# A nanobody against bacteriochlorophyll 4-vinyl reductase

Target, bacteriochlorophyll 4-vinyl reductase from Pseudomonadota: MTANIHHGRIGPNSIIRVAEALEAAHGTAAVTELLNRAELSRYLDAMPTEMVLEGEAIALQQALRAQLGIPAARAVARDAGLRTGDYLLANRIPRSAQRLLKILPARLAARVLLKAIRGNAWTFVGTGIFDAEPKFPPMIFITNSLICRGETADEPLCDYYVGTFERLFRQLVHKKAVVTEIACHAKGDRRCVFEVHW

Starting nanobody (both chains numbered sequentially): QVQLQESGGGLVQPGGSLRLSCAASGRIDPDYSISWFRQAPGKEREFVAVAIWPWGLEFYADSVQGRFTVSRDDAKNTVYLQMNSLKPEDTAVYYCAIGDDPDDPDDLPYWGQGTQVTVSS

In silico complex, binder last:
């Protein structure tokens, strides 16, 4: 009966790291334009420090694609994902876990990591649904992905998640790990699917 | 500098039980995690069990699932591997590895010296 007070909220990296990646690739003026387009100009004064509404992240991704066009927006989103992975490694993932994952066999490390990610998925999928199959090659499933929500495209759009998962898998599982979005709801698929291969 | 000492190994008959201990002689961050590995003569070291306590996760090699259990006693800075229903295939030197959460991000996990387990008639 009691609703989760964080339902429909996600971590602020979905805003902060997108702005960082956009500034690095296209400059400060591009960030100002982005936040204005997304009706998030309040973040020009200070970036969020707490969970944000998923609708803000949805609006930001839509505005990014409108401002840059899909290919450039995908590149910025992927870099934002890589930066999000770095933040998680530095600030959220216990170093004791990181040290032990690095000495486990890669397939076991992937299983452990995916179990931990599932336990925290609500912080980045919002009202979406996370699932995973850890057997090699691991598959990650996101139903109702907020990154591509409301979009129709000829190519996959969830590069923010690609970058995040790839950074984590490369650091904790296998340095040659590659993450590819092989199905995307924006392309008409039932859900977004990410394959991890090394 | 933390030093780990495994103990509790020995000779046991098939079907028997042993409890291995891994005691730390230095300061360990309370938010630590543990793994057990083993190595039989002429073979590569293999995974046995891992507990990532900050995540509340434990995993076991298929060959030991349901027979081995990891636990800890924080008051004693000691981690245990309870080994039940032992088989000759469990014969190996057993090593513990502890990952703690110190300020230095480049530190590797701490390893013990190993303790011999022999399962034989």
């Amino acid at each position: 009966m009691t609703a989760n007070i964080h339902h429909g909220r996600i971590g602020p990296n979905s805003i902060i790291r997108v702005a960082e990646a956009l500034e690095a690739a296209h400059g400060t003026a591009a960030v100002t334009e982005l936040l204005n387009r997304a009706e998030l100009s309040r973040y020009l004064d200070a970036m969020p420090t707490e969970m944000v509404l998923e609708g803000e992240a949805i609006a930001l991704q839509q505005a990014l694609r409108a401002q840059l066009g899909i290919p450039a927006a995908r590149a910025v989103a992927r870099d934002a994902g890589l930066r999000t992975g770095d933040y998680l490694l530095a600030n959220r993932i216990p170093r004791s876990a990181q040290r032990l994952l690095k000495i486990l066999p890669a397939r076991l490390a992937a299983r452990v990591l995916l179990k931990a990610i599932r336990g925290n998925a609500w912080t980045f999928v919002g009202t979406g649904i996370f699932d995973a199959e850890p057997k090699f090659p691991p598959m990650i499933f996101i139903t109702n992905s907020l990154i591509c929500r409301g979009e129709t495209a000829d190519e996959p759009l969830c590069d923010y998640y690609v970058g995040t998962f790839e950074r984590l898998f490369r650091q904790l599982v296998h340095k040659k790990a590659v993450v590819t979005e092989i199905a995307c709801h924006a392309k008409g698929d039932r859900r977004c699917v990410f394959e991890v291969h090394w | 500098q933390v030093q780990l000492q495994e103990s509790g190994g020995g000779l046991v008959q098939p079907g028997g039980s042993l409890r291995l201990s891994c005691a730390a002689s230095g300061r360990i961050d309370p938010d630590y995690s543990i793994s057990w590995f083993r190595q039989a003569p002429g073979k590569e070291r293999e995974f046995v069990a891992v507990a990532i306590w900050p995540w509340g996760l434990e995993f076991y090699a298929d060959s030991v699932q349901g027979r081995f259990t990891v636990s800890r006693d924080d008051a004693k800075n000691t981690v245990y591997l309870q080994m039940n229903s032992l088989k000759p295939e469990d014969t190996a030197v057993y090593y513990c590895a502890i990952g703690d959460d110190p300020d230095d991000p480049d530190d590797l996990p701490y390893w013990g010296q190993g303790t011999q387990v022999t399962v034989s008639s």

All structures and binding effects here were computed, not measured, and remain predictions however plausible they look.

## CDR3 and the target's R95–K102 stretch

Round 1 swapped P102->D in the binder's CDR3, and predicted binding was stronger. The proline had only grazed target R95 and R99, and the aspartate merely grazed R95. The gains came next door: binder D101 hydrogen-bonded to the backbone of target R95 and S96, and binder D103 formed a salt bridge with R99, though two contacts elsewhere were lost. Removing the rigid proline may have let the loop settle. This became the baseline.

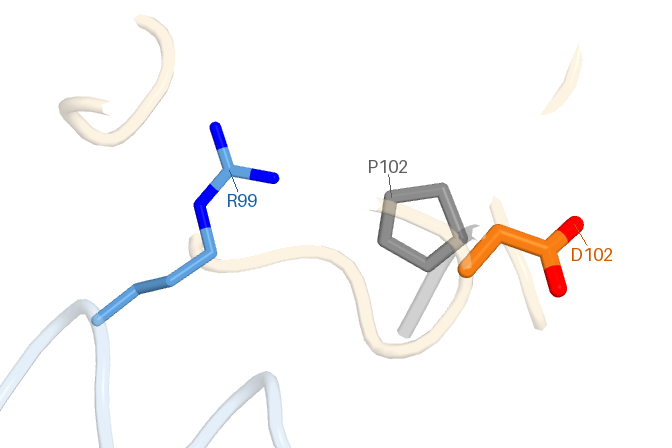
P102->D near target R99, with the old side chain gray, the new one orange and target residues blue. Here and below, any dashes link polar atoms that lie close in one sampled model; some don't hold up in repeat predictions, and the text doesn't count them.

Round 2 paired D106->S with D107->M in CDR3, again strengthening predicted binding. Position 106 gave up a salt bridge to target K102, while the methionine traded a backbone hydrogen bond to R99 for packing against R95, Q98 and R99. Binder D100 gained backbone hydrogen bonds to target S96 and R99, which may have helped offset losses that included the D103 bridge. Both swaps were kept.

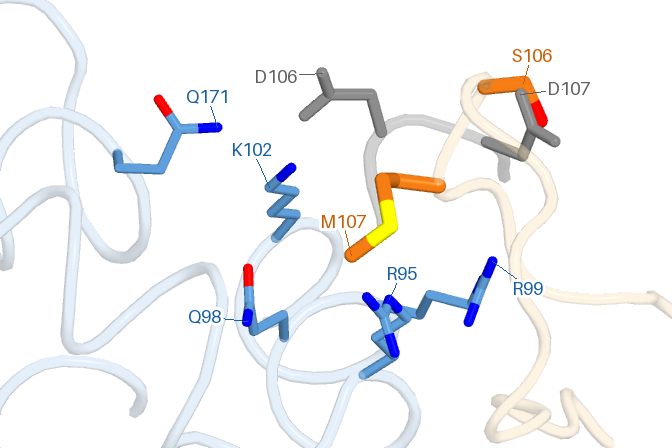
D106->S and D107->M with target R95, Q98, R99 and K102.

In round 3, P54->A in CDR2 joined M107->D and L108->Y in CDR3, and predicted binding weakened. The alanine still touched target P94, the tyrosine stayed marginal, and D107 exchanged the methionine's packing for a salt bridge to target K102. Binder I52 lost target L100, and binder D102 lost a backbone hydrogen bond to R99. No single swap could be blamed, and none was kept.

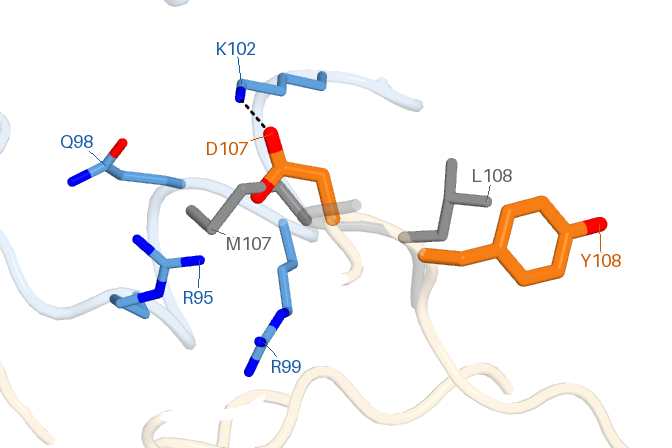
M107->D and L108->Y with target R95, Q98, R99 and K102.

Round 4 combined D31->S in CDR1 with D104->Q and L108->F in CDR3; predicted binding was far weaker. Positions 31 and 104 retained their backbone hydrogen bonds to target S96 and R99, but F108 made no stable contact and binder M107 lost all its packing. That loss, or the removal of two negative charges near a basic surface, may have contributed. The baseline stayed.

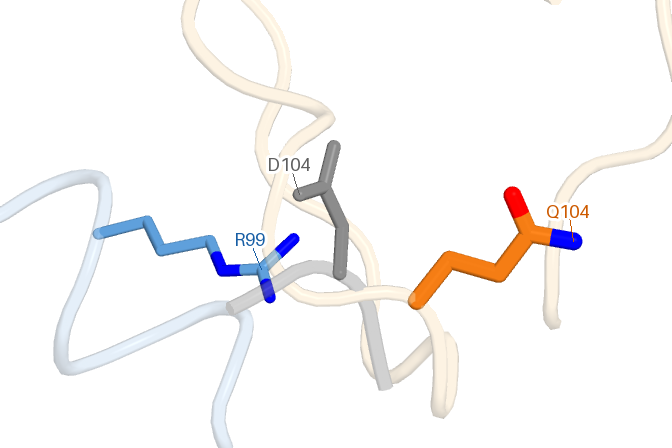
D104->Q beside target R99.

With D104->E and M107->D in round 5, predicted binding was essentially unchanged. E104 preserved the backbone bond to target R99, binder S106 added another, and D107 bridged to target K102. These polar contacts apparently balanced the lost methionine packing, and the swaps were not adopted.

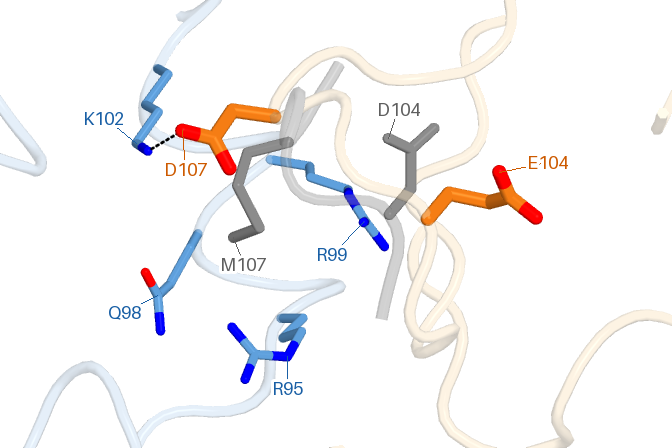
D104->E and M107->D with target R95, Q98, R99 and K102.

Round 6 tried P105->Y alone in CDR3, which weakened predicted binding. Neither side chain had a lasting contact with the target, but binder M107 slipped off target R95. This proline may support the loop's shape, so it could matter without touching the target. It was retained.

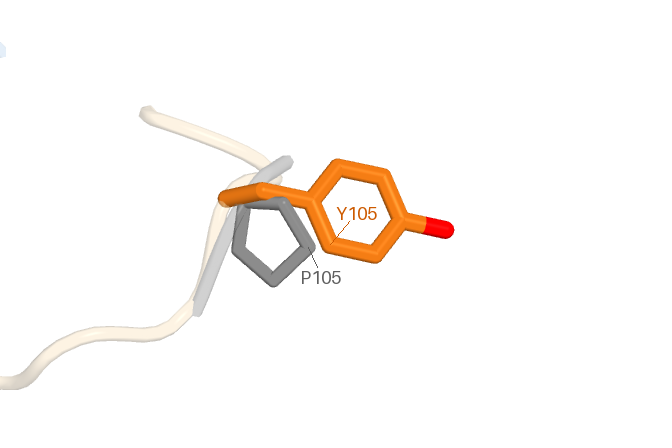
P105->Y, with no target residue near enough to draw.

M107->W, in round 7, left predicted binding much weaker and was dropped. Methionine had lain against target R95, Q98 and R99, whereas tryptophan reached only R99. The rigid double ring probably fitted those long side chains less well than a flexible chain.

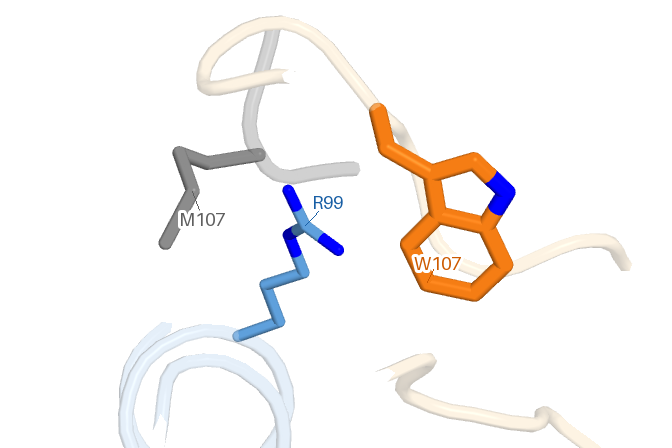
M107->W near target R99, with the old binder laid onto the new pose.

Round 8 isolated M107->D, and predicted binding hardly moved. A salt bridge to target K102 replaced the packing on R95, Q98 and R99, suggesting that the two arrangements were worth about the same. The baseline kept methionine.

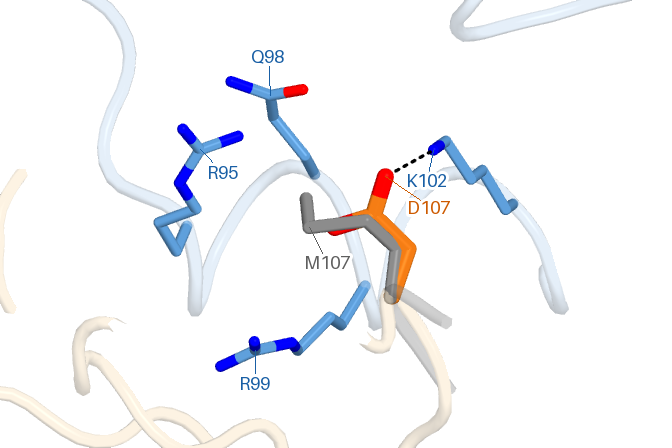
M107->D with target R95, Q98, R99 and K102.

## The loops around target S96 and L100

Round 9 made D29->S and I34->G in CDR1 together with M107->D, and predicted binding grew stronger. Position 29 had no steady contact before or after, and position 34 only brushed target L100. D107 bridged to target K102, and binder V50 newly packed against L100. Since M107->D alone had been neutral, the CDR1 pair probably contributed, perhaps by letting the binder sit closer to that leucine. All three entered the baseline.

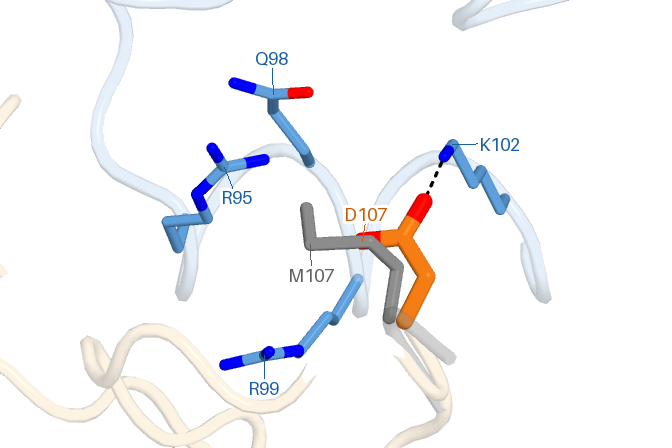
M107->D among target R95, Q98, R99 and K102.

Round 10 introduced S33->K, P54->W and G99->Y, one in each CDR, and predicted binding was far weaker. Binder S33 had hydrogen-bonded to target S96 and packed on S96 and L100, binder P54 had rested on target P94, and binder G99 had skimmed S96, R99 and L100. No reliable pose emerged afterwards. Three larger side chains may have crowded the interface, and all were discarded.

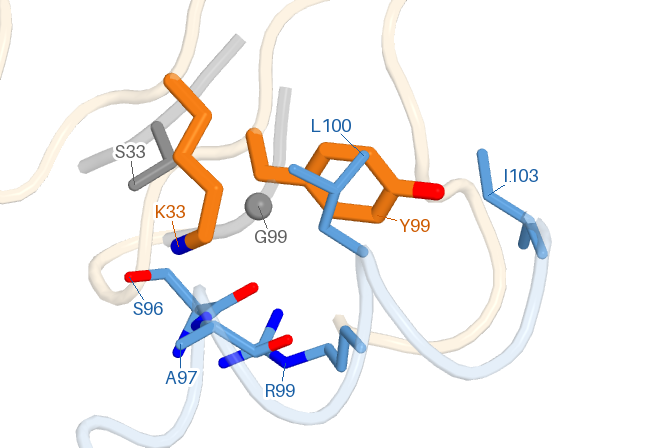
S33->K and G99->Y with target S96, A97, R99, L100 and I103.

## The CDR3 aspartates and their neighbors

Predicted binding held level when round 11 made D103->N, D104->I and L108->F. Positions 103 and 108 stayed peripheral, and binder P109 picked up target L100. Even isoleucine at 104 kept the hydrogen bond to target R99, since that bond used the binder's backbone. Nothing was carried forward.

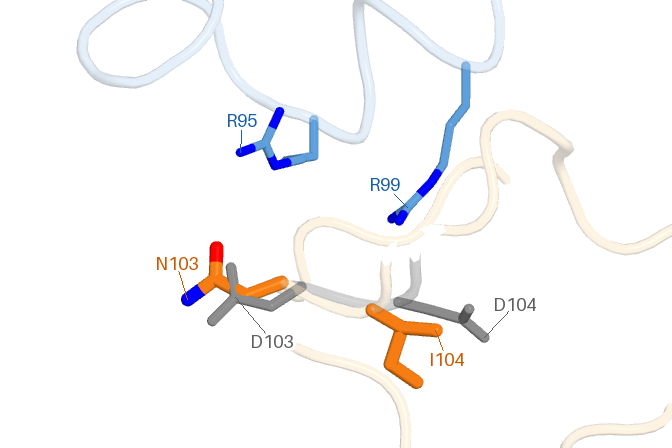
D103->N and D104->I near target R95 and R99.

Round 12 lengthened two acids, D101->E and D104->E, with no real change in predicted binding. E101 kept its bonds to the backbone of target R95 and S96, added another to S96, and packed on P94 and R95 instead of S96. E104 still bonded to R99. The extra contacts brought no evident benefit, so the aspartates remained.

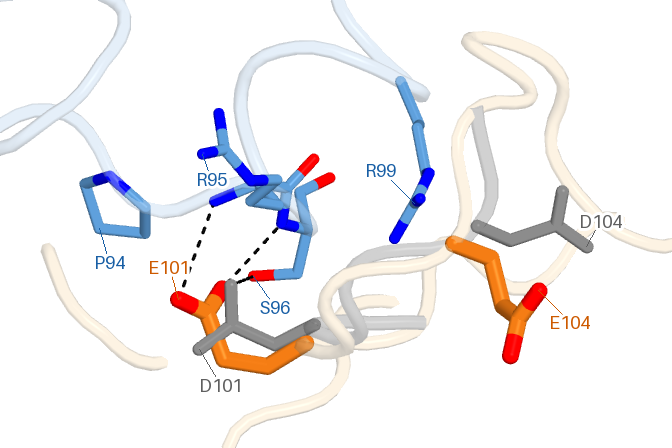
D101->E and D104->E with target P94, R95, S96 and R99.

After D107->Y in round 13, predicted binding was about the same. The tyrosine gave up the salt bridge to target K102 and only brushed R99 and K102. That bridge therefore seemed dispensable, and size alone could not account for tryptophan's earlier result, on a different baseline. D107 stayed.

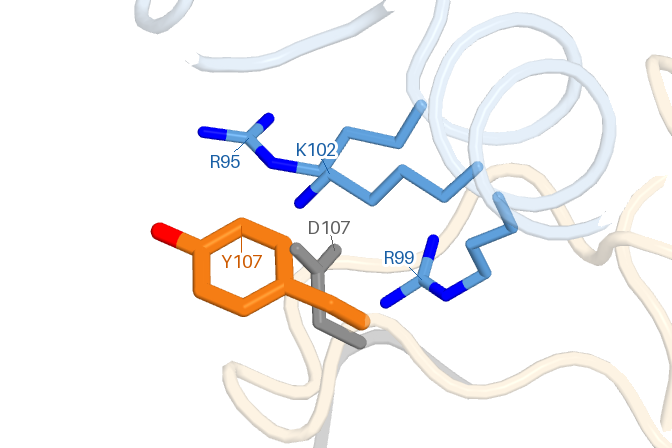
D107->Y with target R95, R99 and K102.

Round 14 brought together D31->N, D100->N and D104->E, leaving predicted binding much as before. All three positions kept their backbone hydrogen bonds to target S96 or R99. E104 added one to R95, while binder D101 lost its bond to the S96 backbone. Charge at 31 and 100 appeared unnecessary in this combination, which was not adopted.

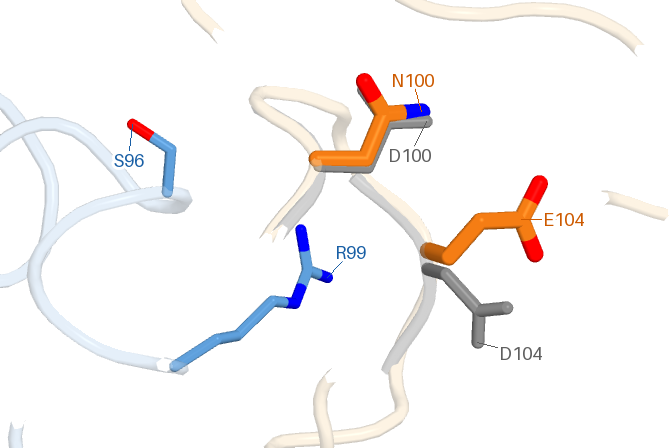
D100->N and D104->E beside target S96 and R99.

## CDR1 and CDR3 along the target helix

In round 15, Y32->R, S33->I and D107->N made predicted binding much weaker. Binder Y32 had grazed target S96, S33 had hydrogen-bonded to it, and D107 had bridged to K102; the variant could not be placed with confidence. Isoleucine lacks serine's hydroxyl, and arginine added positive charge near a basic patch. Either might have mattered, but neither was tested alone. The baseline stood.

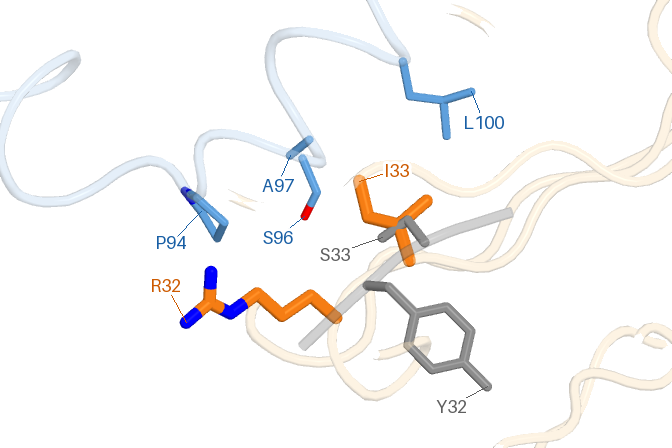
Y32->R and S33->I with target P94, S96, A97 and L100.

Round 16 tested L108->I in CDR3, and predicted binding was unaffected. Both isomers made only glancing contact with target R99, consistent with a position at the rim. Leucine was kept.

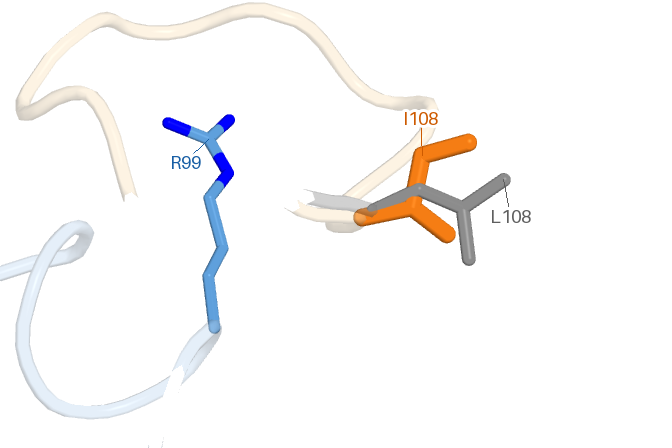
L108->I near target R99.

Round 17's swap, D102->L, left predicted binding comparable to the baseline. Binder D102 had by then formed a salt bridge with target R99. Leucine made a backbone hydrogen bond there instead, and binder D103 bridged to target R95, perhaps compensating. The swap was not kept.

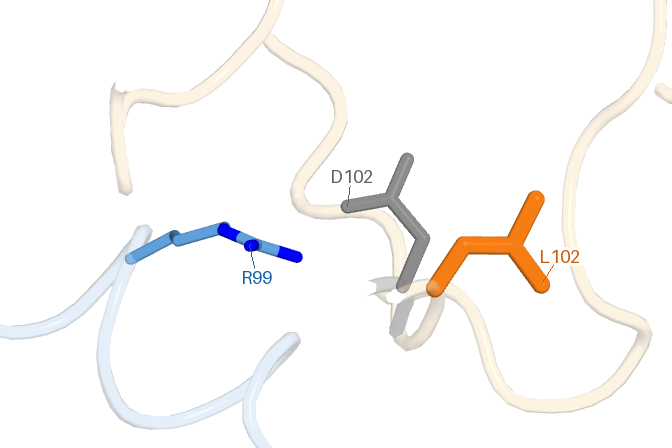
D102->L beside target R99.

## The whole interface

The best design came from round 9 and carried D29->S, I34->G, P102->D and D106->S, with position 107 back at its original aspartate. Its pose was confidently modelled, and its predicted binding was far stronger than at the start.

Final nanobody: QVQLQESGGGLVQPGGSLRLSCAASGRISPDYSGSWFRQAPGKEREFVAVAIWPWGLEFYADSVQGRFTVSRDDAKNTVYLQMNSLKPEDTAVYYCAIGDDDDDPSDLPYWGQGTQVTVSS

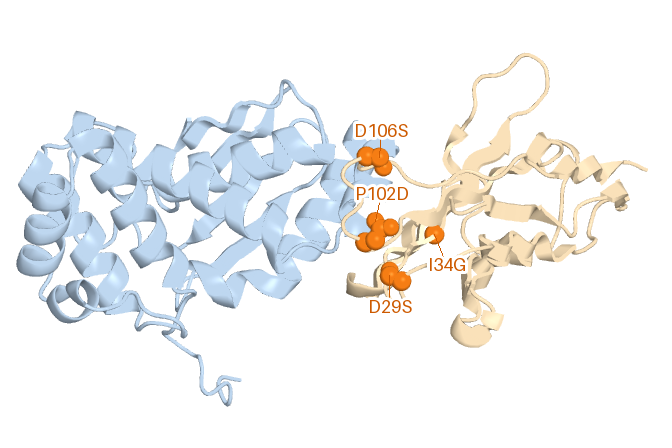
The final complex, with the target pale blue, the binder pale orange and side chains that differ from the start as orange spheres.

The predictions favored a hydrophobic face against the target's nonpolar residues. Binder W55 covered target I93, P94, A97, L101, V112 and A116, flanked by binder P54, L57 and F59. Binder V50 and I52 met target L100, binder F47 met target L104, P105 and L108, and binder F37, P109 and W111 met target I103. Apart from P54, these were never swapped, so their importance was inferred from contacts.

At target S96, R95 and R99, the predictions favored a small hydrogen-bonding serine at binder 33, an acid at 101, and backbone bonds from 31, 100 and 104, where side-chain identity seemed less important. Individual salt bridges were replaceable: 102 accepted aspartate or leucine, and 107 accepted aspartate, methionine or tyrosine. The best design also had small residues at 29, 34 and 106, though none was tested alone.

The predictions argued against tryptophan at binder 107 and tyrosine in place of binder P105. They also disfavored combinations that enlarged S33 and added positive charge to CDR1, both of which left no dependable pose.